Designing an antibody Fv against a Tat pathway signal sequence domain protein

The site on this Tat pathway signal sequence domain protein from Alphaproteobacteria posed a problem of mixed chemistry. Its strands and loops set acidic side chains, arginines, small nonpolar residues and glycines close together, so an antibody had to accommodate both charges while fitting against stretches of exposed backbone. All structures and binding effects described here were computed and would need to be checked by experiment.

Target sequence: MTLARRAAAMALATTVCAGPAFAQDAAPPVEIELNKLEAREGGCQAYLVARNLGGLAHESLRLDVVLFDRDGVIARRLAVEAGPLPAEKTMVKAFVAEGVACEAIGSALLNDVLSCGGDGPCLDAVQVVARPPLTFTK

Starting heavy and light variable domains: VH: EVQLQESGPGLVKPSETLSLTCTVSGDSFSDSLWNWIRQPPGRALEWMGYISYSGITNYSLSLRSRITISRDTSKNQYSLRLSSVTAADTAMYYCALGDSRDNYLAYWGQGTTVTVSS VL: DIVLTQSPSSLSASVGDRVTITCRASESLSFLAQPALHWFQQKPGKAPKLLIYLASSLQSGVPSRFSGSGSGTDFTLTISSLQPEDFATYYCQQDQDSSRTFGQGTKLEIK

Structure prediction before any mutation:
């Protein structure tokens, strides 16, 4: 009995792992755009363009919004209901920042999302943008 | 807890100025809107106006020419002045405010009655 | 200004009844981020008490027999099983236009 030996050429398979690409592929499904500020008696009306880019409807989407003045001091904090927001729908929502002049607003912060009608941390469901010169961060 | 108390004269003569003060105590919400609301006897509530912490005011259209709301942040007080009063200004007067994030009128004083009479 | 009209102006009911009060706005309250329509209870000689905010949200400490619904121009306050302490006057209020407008009130009396 003769042992036949076959040398198998080992091909080195390189697995390319795109490490942080998973985080980028999980972009928040809801985009809230701070689109416009409009002067009102006693305050400032803000317009939001809410885009649900995902397949999950949000019956409620309560945004904890902080407005800073031009010196970075808190000028107003308010809860804004941006829902209901059906799946794959874009809607215009508005709120009034009473007691703040539009010219006095330097920036806005999405501090938290208080409810989102879905599973998991509600803040992770929302990304924010603004039309320049407006500033809206998370 | 936030507590509100109105104070001021209960009787004001026609053509004079009604002047009231609201004192806020307890856990205050300095970034809230400070409202005045009145209620004539047997009638509906009527919002008069508000002032913000930064001093921005908003007055009801019907009262705008006669009303001034002001505040003294060092004393947690705000004041109502209503000029040129008539018998139609006889009412219960309330101060009210919302919490720091929501401007729903959740906190009310007990009210003070003002009668406009000769 | 936005005008709020309540119906009925008064009603009589018995303990245990289901009561419905409506509020109609002269223009839609849905354009801003949510319905800026709130409900208050006022007992004789007392300050108003907030019951419902944003049409349907129950204020802390308010019994669950109170509920609100509606959108656009038409809103409803419901008391599912009337209790003795619920006999009062009820007001709707809006703040969409930066003013605060109250309805004329609905007086709920014991039958």
């Amino acid at each position: 009995m003769t042992l036949a030996r076959r040398a198998a050429a080992m091909a080195l398979a390189t697995t390319v792992c795109a490490g942080p690409a998973f985080a980028q592929d999980a972009a928040p499904p809801v985009e809230i755009e701070l689109n416009k500020l409009e002067a009102r008696e006693g305050g400032c009306q803000a317009y939001l363009v809410a885009r649900n880019l995902g397949g999950l409807a949000h019956e409620s989407l309560r945004l904890d919004v902080v407005l800073f003045d031009r010196d970075g001091v808190i000028a107003r904090r308010l809860a804004v209901e941006a829902g209901p927001l059906p799946a794959e729908k874009t809607m215009v929502k508005a709120f009034v920042a009473e007691g703040v002049a539009c010219e006095a607003i330097g920036s806005a912060l999405l501090n938290d999302v208080l409810s989102c009608g879905g599973d998991g941390p509600c803040l992770d469901a929302v990304q924010v943008v603004a039309r320049p010169p407006l500033t809206f961060t998370k | 807890e936030v507590q509100l108390q109105e104070s001021g004269p209960g009787l004001v003569k026609p053509s004079e100025t009604l002047s009231l003060t609201c004192t806020v105590s307890g856990d205050s919400f300095s970034d809230s809107l400070w409202n005045w609301i009145r209620q004539p006897p047997g009638r509906a509530l009527e919002w008069m106006g508000y002032i913000s912490y930064s001093g921005i005011t908003n007055y009801s259209l019907s009262l705008r020419s006669r009303i001034t709301i002001s505040r003294d942040t060092s004393k947690n007080q705000y004041s109502l002045r209503l000029s040129s009063v008539t018998a139609a200004d006889t009412a219960m007067y309330y101060c009210a405010l919302g919490d720091s994030r929501d401007n729903y009128l959740a906190y009310w004083g007990q009210g003070t009655t003002v009668t406009v009479s000769s | 200004d936005i005008v709020l009209t309540q119906s009925p102006s008064s009603l009589s009911a018995s303990v245990g009844d289901r009561v419905t009060i409506t509020c109609r706005a002269s223009e839609s309250l849905s354009f801003l981020a949510q319905p800026a329509l709130h409900w208050f209870q006022q007992k004789p000689g007392k300050a108003p008490k907030l019951l419902i905010y944003l049409a349907s949200s129950l204020q802390s400490g308010v019994p669950s027999r109170f509920s609100g619904s509606g959108s656009g121009t038409d809103f409803t306050l419901t008391i599912s099983s009337l209790q003795p302490e619920d006999f009062a006057t009820y007001y709707c209020q809006q703040d969409q236009d930066s003013s605060r407008t109250f309805g004329q009130g609905t007086k709920l009396e014991i039958k």

Numbering runs sequentially along each chain, without an antibody numbering scheme. Antibody residues are marked heavy or light, and all others belong to the target.

In the starting model, heavy CDR-H2 lay against the target's Gly42 and Gly99 loops, while heavy CDR-H1 and CDR-H3 met the strand bearing Arg76 and Arg77. Light Arg100 formed a salt bridge with Glu98, and heavy framework Arg64 formed another with Glu41. Each variant was compared with the parent sequence, meaning the best design up to that point.

Heavy R101Y, in CDR-H3, left predicted affinity about the same. The arginine had paired with Asp64 but also sat near the like charge of Arg77. Tyrosine gave up the salt bridge, hydrogen-bonded to Arg77 and rested against Leu78, Ala79 and Leu114. Losing an attraction and relieving a repulsion may have cancelled out, and the change was not kept.

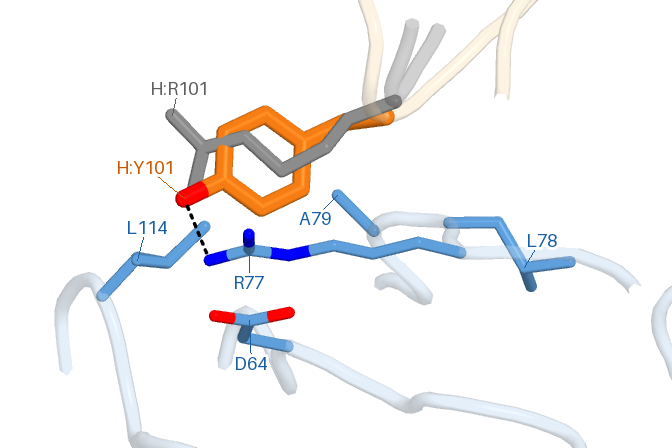
Heavy R101Y near Asp64, Arg77, Leu78, Ala79 and Leu114, with the old side chain gray, the new one orange and target residues blue. Each close-up shows one of several predicted models, with close polar atoms joined by dashes; the text follows the consensus of the predictions, so the two can differ.

Heavy N58R with light S98N gave a far poorer predicted binder. Heavy Asn58 in CDR-H2 had rested against Gly42, and light Ser98 in CDR-L3 had only grazed Arg40 and Glu41. The variant could not be placed reliably on the target, so neither its contacts nor the responsible change could be identified.

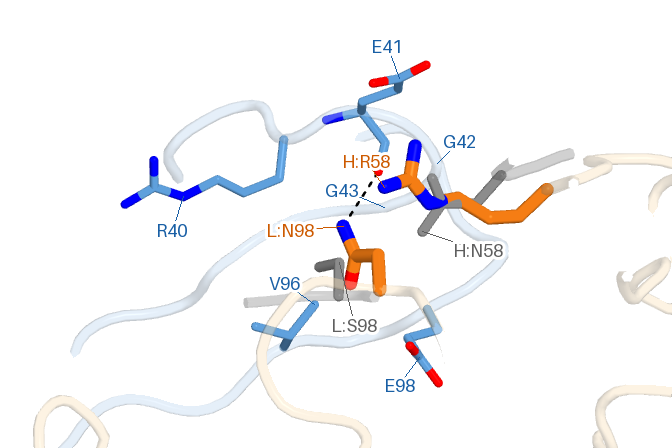
Heavy N58R and light S98N with target Arg40, Glu41, Gly42, Gly43, Val96 and Glu98.

Heavy S54Y, in CDR-H2, increased predicted affinity by a large margin. Serine had hydrogen-bonded to the Gly99 backbone. Tyrosine instead lay against Ala75, Val100 and Asp69, and hydrogen-bonded to that aspartate. Its ring probably covered nonpolar surface beyond serine's reach while delivering a hydroxyl to the acid. Nearby, heavy Ser30 gained a hydrogen bond to the Ile74 backbone and heavy Ile56 reached Val100, although heavy Arg101 lost its backbone bond to Ala79. This became the parent sequence.

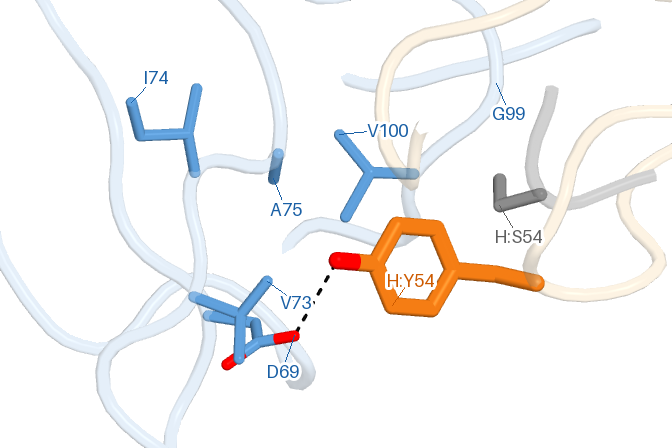
Heavy S54Y among target Asp69, Val73, Ile74, Ala75, Gly99 and Val100.

Heavy D31T/S100P underperformed in silico. In CDR-H1, heavy Asp31 had made a backbone hydrogen bond to Arg76, which threonine merely lay against. In CDR-H3, heavy Ser100 had contacted Arg76 and bonded to the Arg77 backbone, whereas proline, which cannot donate a hydrogen bond, hardly reached either. The antibody also shifted on the target. A looser hold on this strand was a plausible cause, though the changes could not be separated.

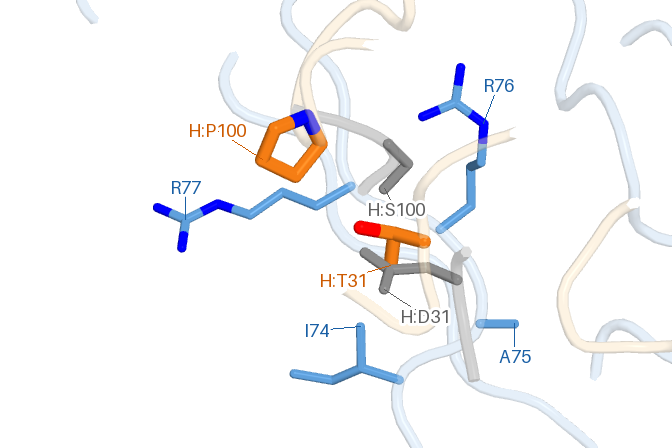
Heavy D31T/S100P beside target Ile74, Ala75, Arg76 and Arg77.

Light R100K, in CDR-L3, was predicted to be harmful. Lysine preserved the salt bridge with Glu98, and the only loss elsewhere was between light Ala33 and Glu81. The contacts did not clearly explain the result, though arginine's broad guanidinium group may hold a carboxylate better than lysine's amine does.

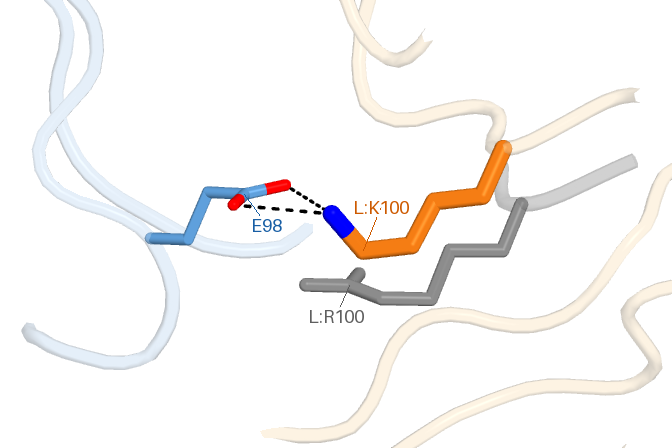
Light R100K opposite target Glu98.

With heavy S100N, predicted affinity decreased. Serine had fitted against Arg76 and bonded to the Arg77 backbone, but asparagine made no consistent contact with the target. Together with the earlier proline, this suggested that the position suited a small hydroxyl side chain.

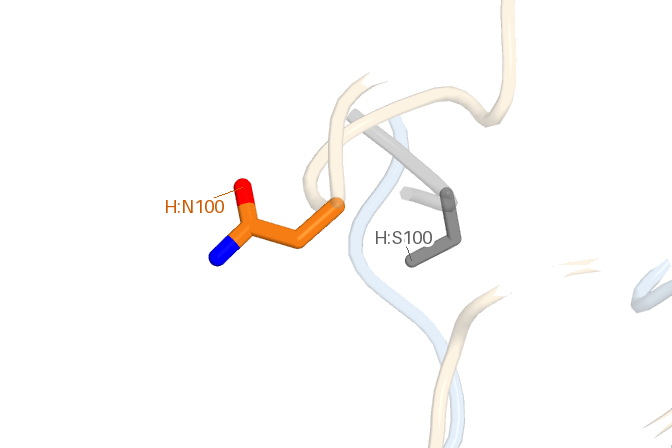
Heavy S100N, with the old antibody laid onto the new pose and no target residue near enough to draw.

Heavy S30R/I56V produced a better predicted binder. In CDR-H1, arginine exchanged serine's bond to the Ile74 backbone for salt bridges with Asp69 and Asp71, and lay along Val73. In CDR-H2, valine kept isoleucine's contacts with Gly42, Gly99 and Val100. The new charge pairing was the likelier source of the gain, but neither change was tested alone. Both joined heavy Tyr54 in the parent sequence.

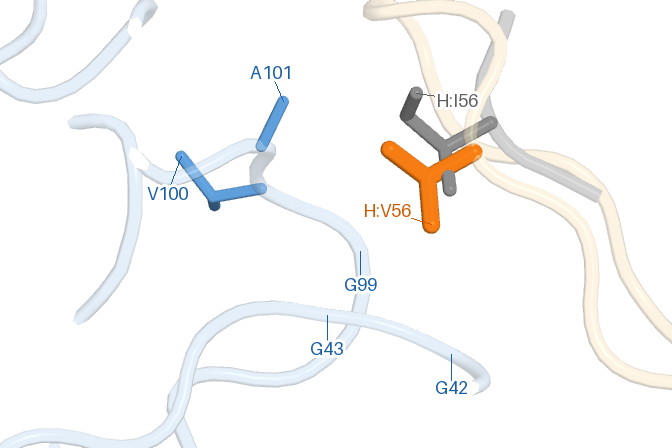
Heavy I56V beside target Gly42, Gly43, Gly99, Val100 and Ala101.

The combination of heavy Y50H and light S98N was predicted to be harmful. Heavy Tyr50 in CDR-H2 had leaned on Glu98 and hydrogen-bonded to the Gly42 backbone. Histidine kept only the Glu98 contact, perhaps being too short to reach the glycine, and light residue 98 stayed peripheral. Heavy Asn58 also left Gly42, and hydrogen bonds to Arg76 and Arg77 disappeared. The contacts pointed toward the heavy change without isolating it.

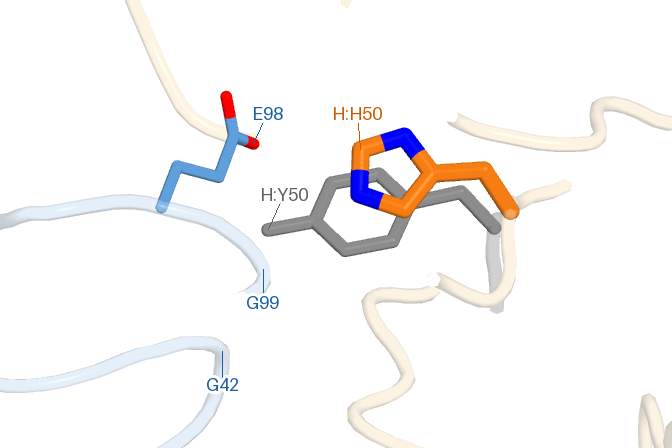
Heavy Y50H with target Gly42, Glu98 and Gly99.

Heavy R30Y/Y59H made a poorer predicted binder. Tyrosine at heavy position 30 only brushed Ile74, giving up arginine's salt bridges with Asp69 and Asp71, and heavy Tyr54 lost some of its contact with Asp69. Heavy Tyr59 in CDR-H2 had scarcely met Glu41, and histidine found no lasting partner. Removing the positive charge seemed the more probable cause.

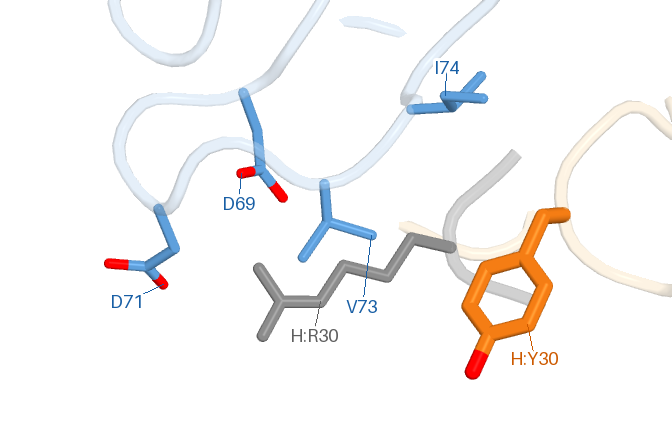
Heavy R30Y near target Asp69, Asp71, Val73 and Ile74.

Heavy D31V lowered predicted affinity. Valine retained the Ala75 contact and the backbone bond to Arg76 and even added Ile74, while heavy Ser100 came away from Arg76 and Arg77. Like the earlier threonine, valine is uncharged and branched near the backbone. Aspartate's shape, or its negative charge near those arginines, may therefore have mattered more than extra nonpolar contact.

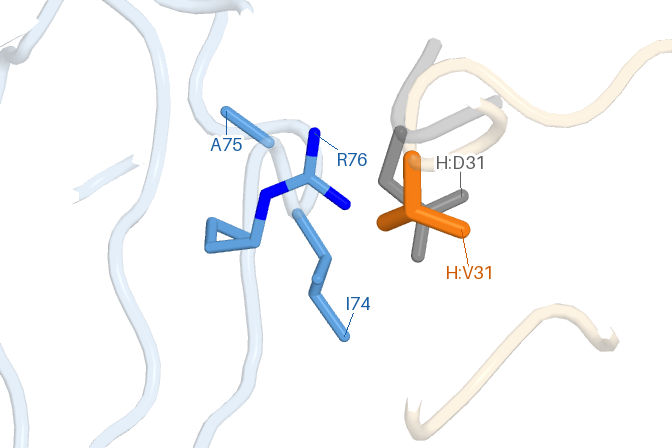
Heavy D31V against target Ile74, Ala75 and Arg76.

Heavy R101Y, now made in the current parent sequence, was predicted to be harmless but brought no gain, and was not kept. Tyrosine lay against Arg77 as arginine had, without the like charge. Heavy Ser100 lost its contacts with Arg76 and Arg77 here too. Either relief of the repulsion offset that loss, or those contacts were not decisive by themselves.

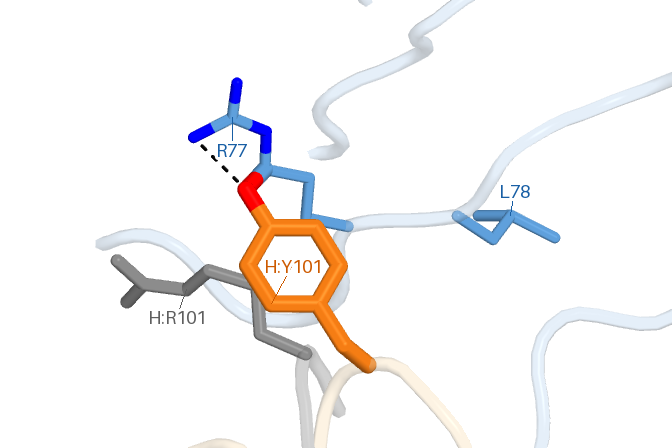
Heavy R101Y beside target Arg77 and Leu78.

Heavy Y54W with light D97P underperformed badly in silico. Tryptophan still covered Ala75 and Val100 but lost tyrosine's contact and hydrogen bond with Asp69. Heavy Arg30 parted from Asp71, and heavy Ser100 from its strand contacts. In CDR-L3, light Asp97 had been at the fringe of Glu98, while proline touched Val96. The bulkier ring, lacking a hydroxyl, may have disrupted the pairing with the aspartates, although proline could also have distorted its loop.

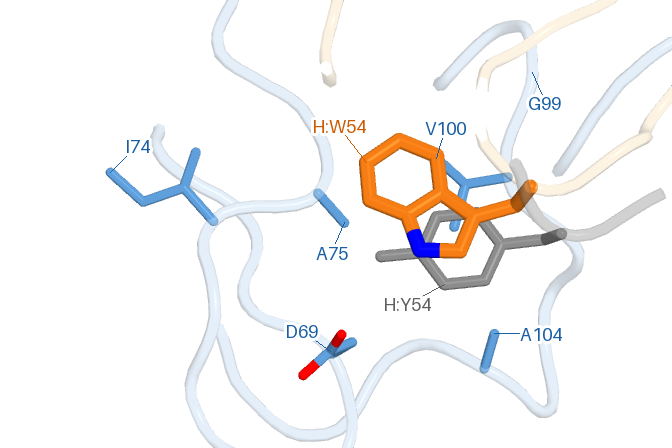
Heavy Y54W among target Asp69, Ile74, Ala75, Gly99, Val100 and Ala104.

Light P35D, in CDR-L1, decreased predicted affinity. Neither proline nor aspartate held any persistent contact with the target, though heavy Ser100 again left Arg76 and Arg77. Direct contacts offered no explanation, and proline may have helped indirectly by shaping the loop.

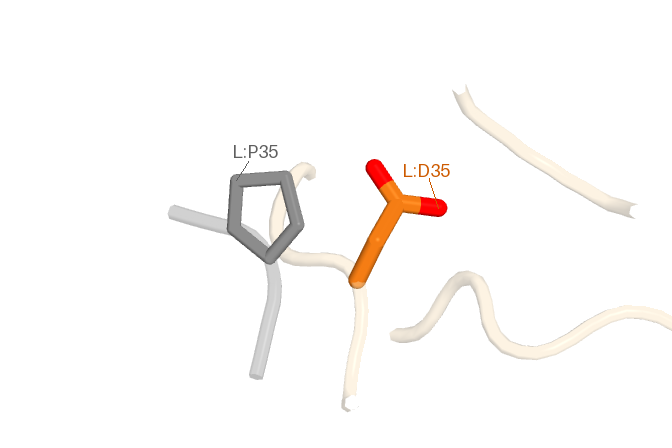
Light P35D, with no target residue near enough to draw.

Heavy S52N, in CDR-H2, was predicted to be very harmful. Serine had sat against Gly99 and hydrogen-bonded to its backbone, and with asparagine no dependable binding arrangement emerged. A glycine lets a partner approach closely, so there may have been no room for the larger amide.

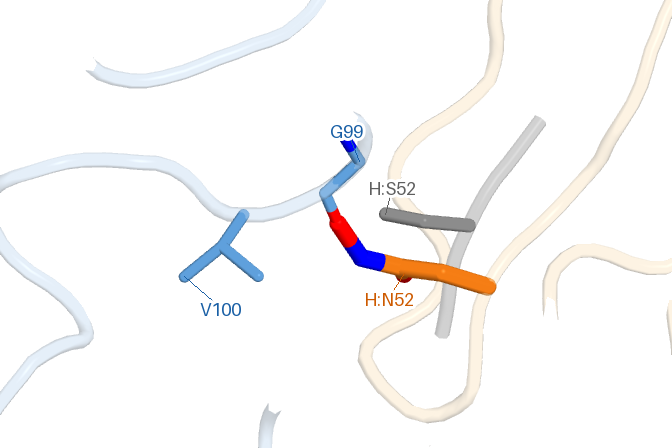
Heavy S52N next to target Gly99 and Val100.

Heavy R30M with light L32M yielded a poorer predicted binder. Methionine at heavy position 30 kept none of arginine's contacts with Asp69, Asp71 or Val73. In CDR-L1, light Met32 reached Ala94 and Phe95, where the parent's leucine had no stable contact, but the variant as a whole still fell short. As with tyrosine at heavy position 30, the result fitted a need for positive charge, although each test included a second change.

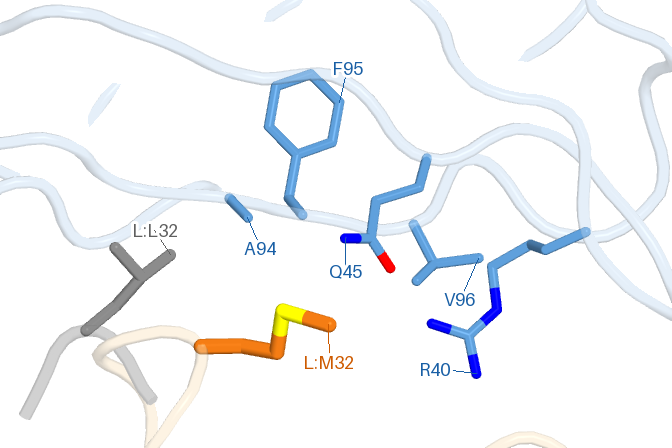
Light L32M near target Arg40, Gln45, Ala94, Phe95 and Val96, with the old antibody laid onto the new pose.

The best design overall carried heavy S30R/S54Y/I56V and an unchanged light chain. It was a far better predicted binder than the starting antibody, though its modelled interface was only moderately confident.

Final sequence: VH: EVQLQESGPGLVKPSETLSLTCTVSGDSFRDSLWNWIRQPPGRALEWMGYISYYGVTNYSLSLRSRITISRDTSKNQYSLRLSSVTAADTAMYYCALGDSRDNYLAYWGQGTTVTVSS VL: DIVLTQSPSSLSASVGDRVTITCRASESLSFLAQPALHWFQQKPGKAPKLLIYLASSLQSGVPSRFSGSGSGTDFTLTISSLQPEDFATYYCQQDQDSSRTFGQGTKLEIK

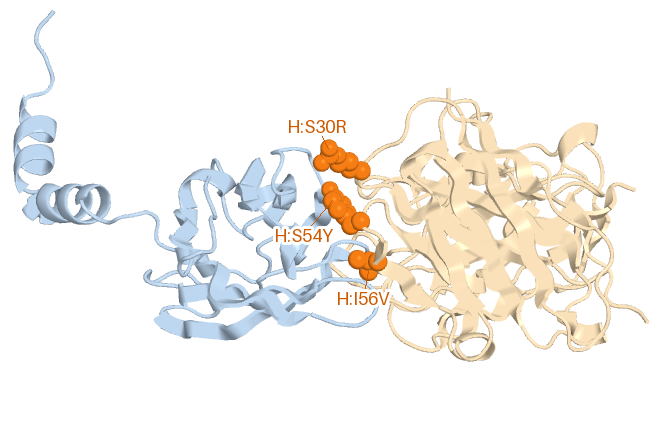
The final complex, with the target pale blue, the antibody pale orange and the side chains that differ from the start as orange spheres.

The predictions favored an interface carried mainly by the heavy chain. The clearest preference was for tyrosine at heavy 54, covering Ala75 and Val100 while bonding to Asp69. Arginine at heavy 30 appeared to complement it by pairing with Asp69 and Asp71. The glycine loops suited a small serine at heavy 52, a compact nonpolar side chain at heavy 56 and, less certainly, tyrosine at heavy 50 and asparagine at heavy 58. The Arg76 and Arg77 strand favored aspartate at heavy 31 and serine at heavy 100, while heavy 101 accepted arginine or tyrosine. Glu98 was better matched by arginine than lysine at light 100. The predictions argued against enlarging either serine, removing the charge at heavy 30 or 31, exchanging light Pro35 for an acid, or trading polar pairings for nonpolar contact alone.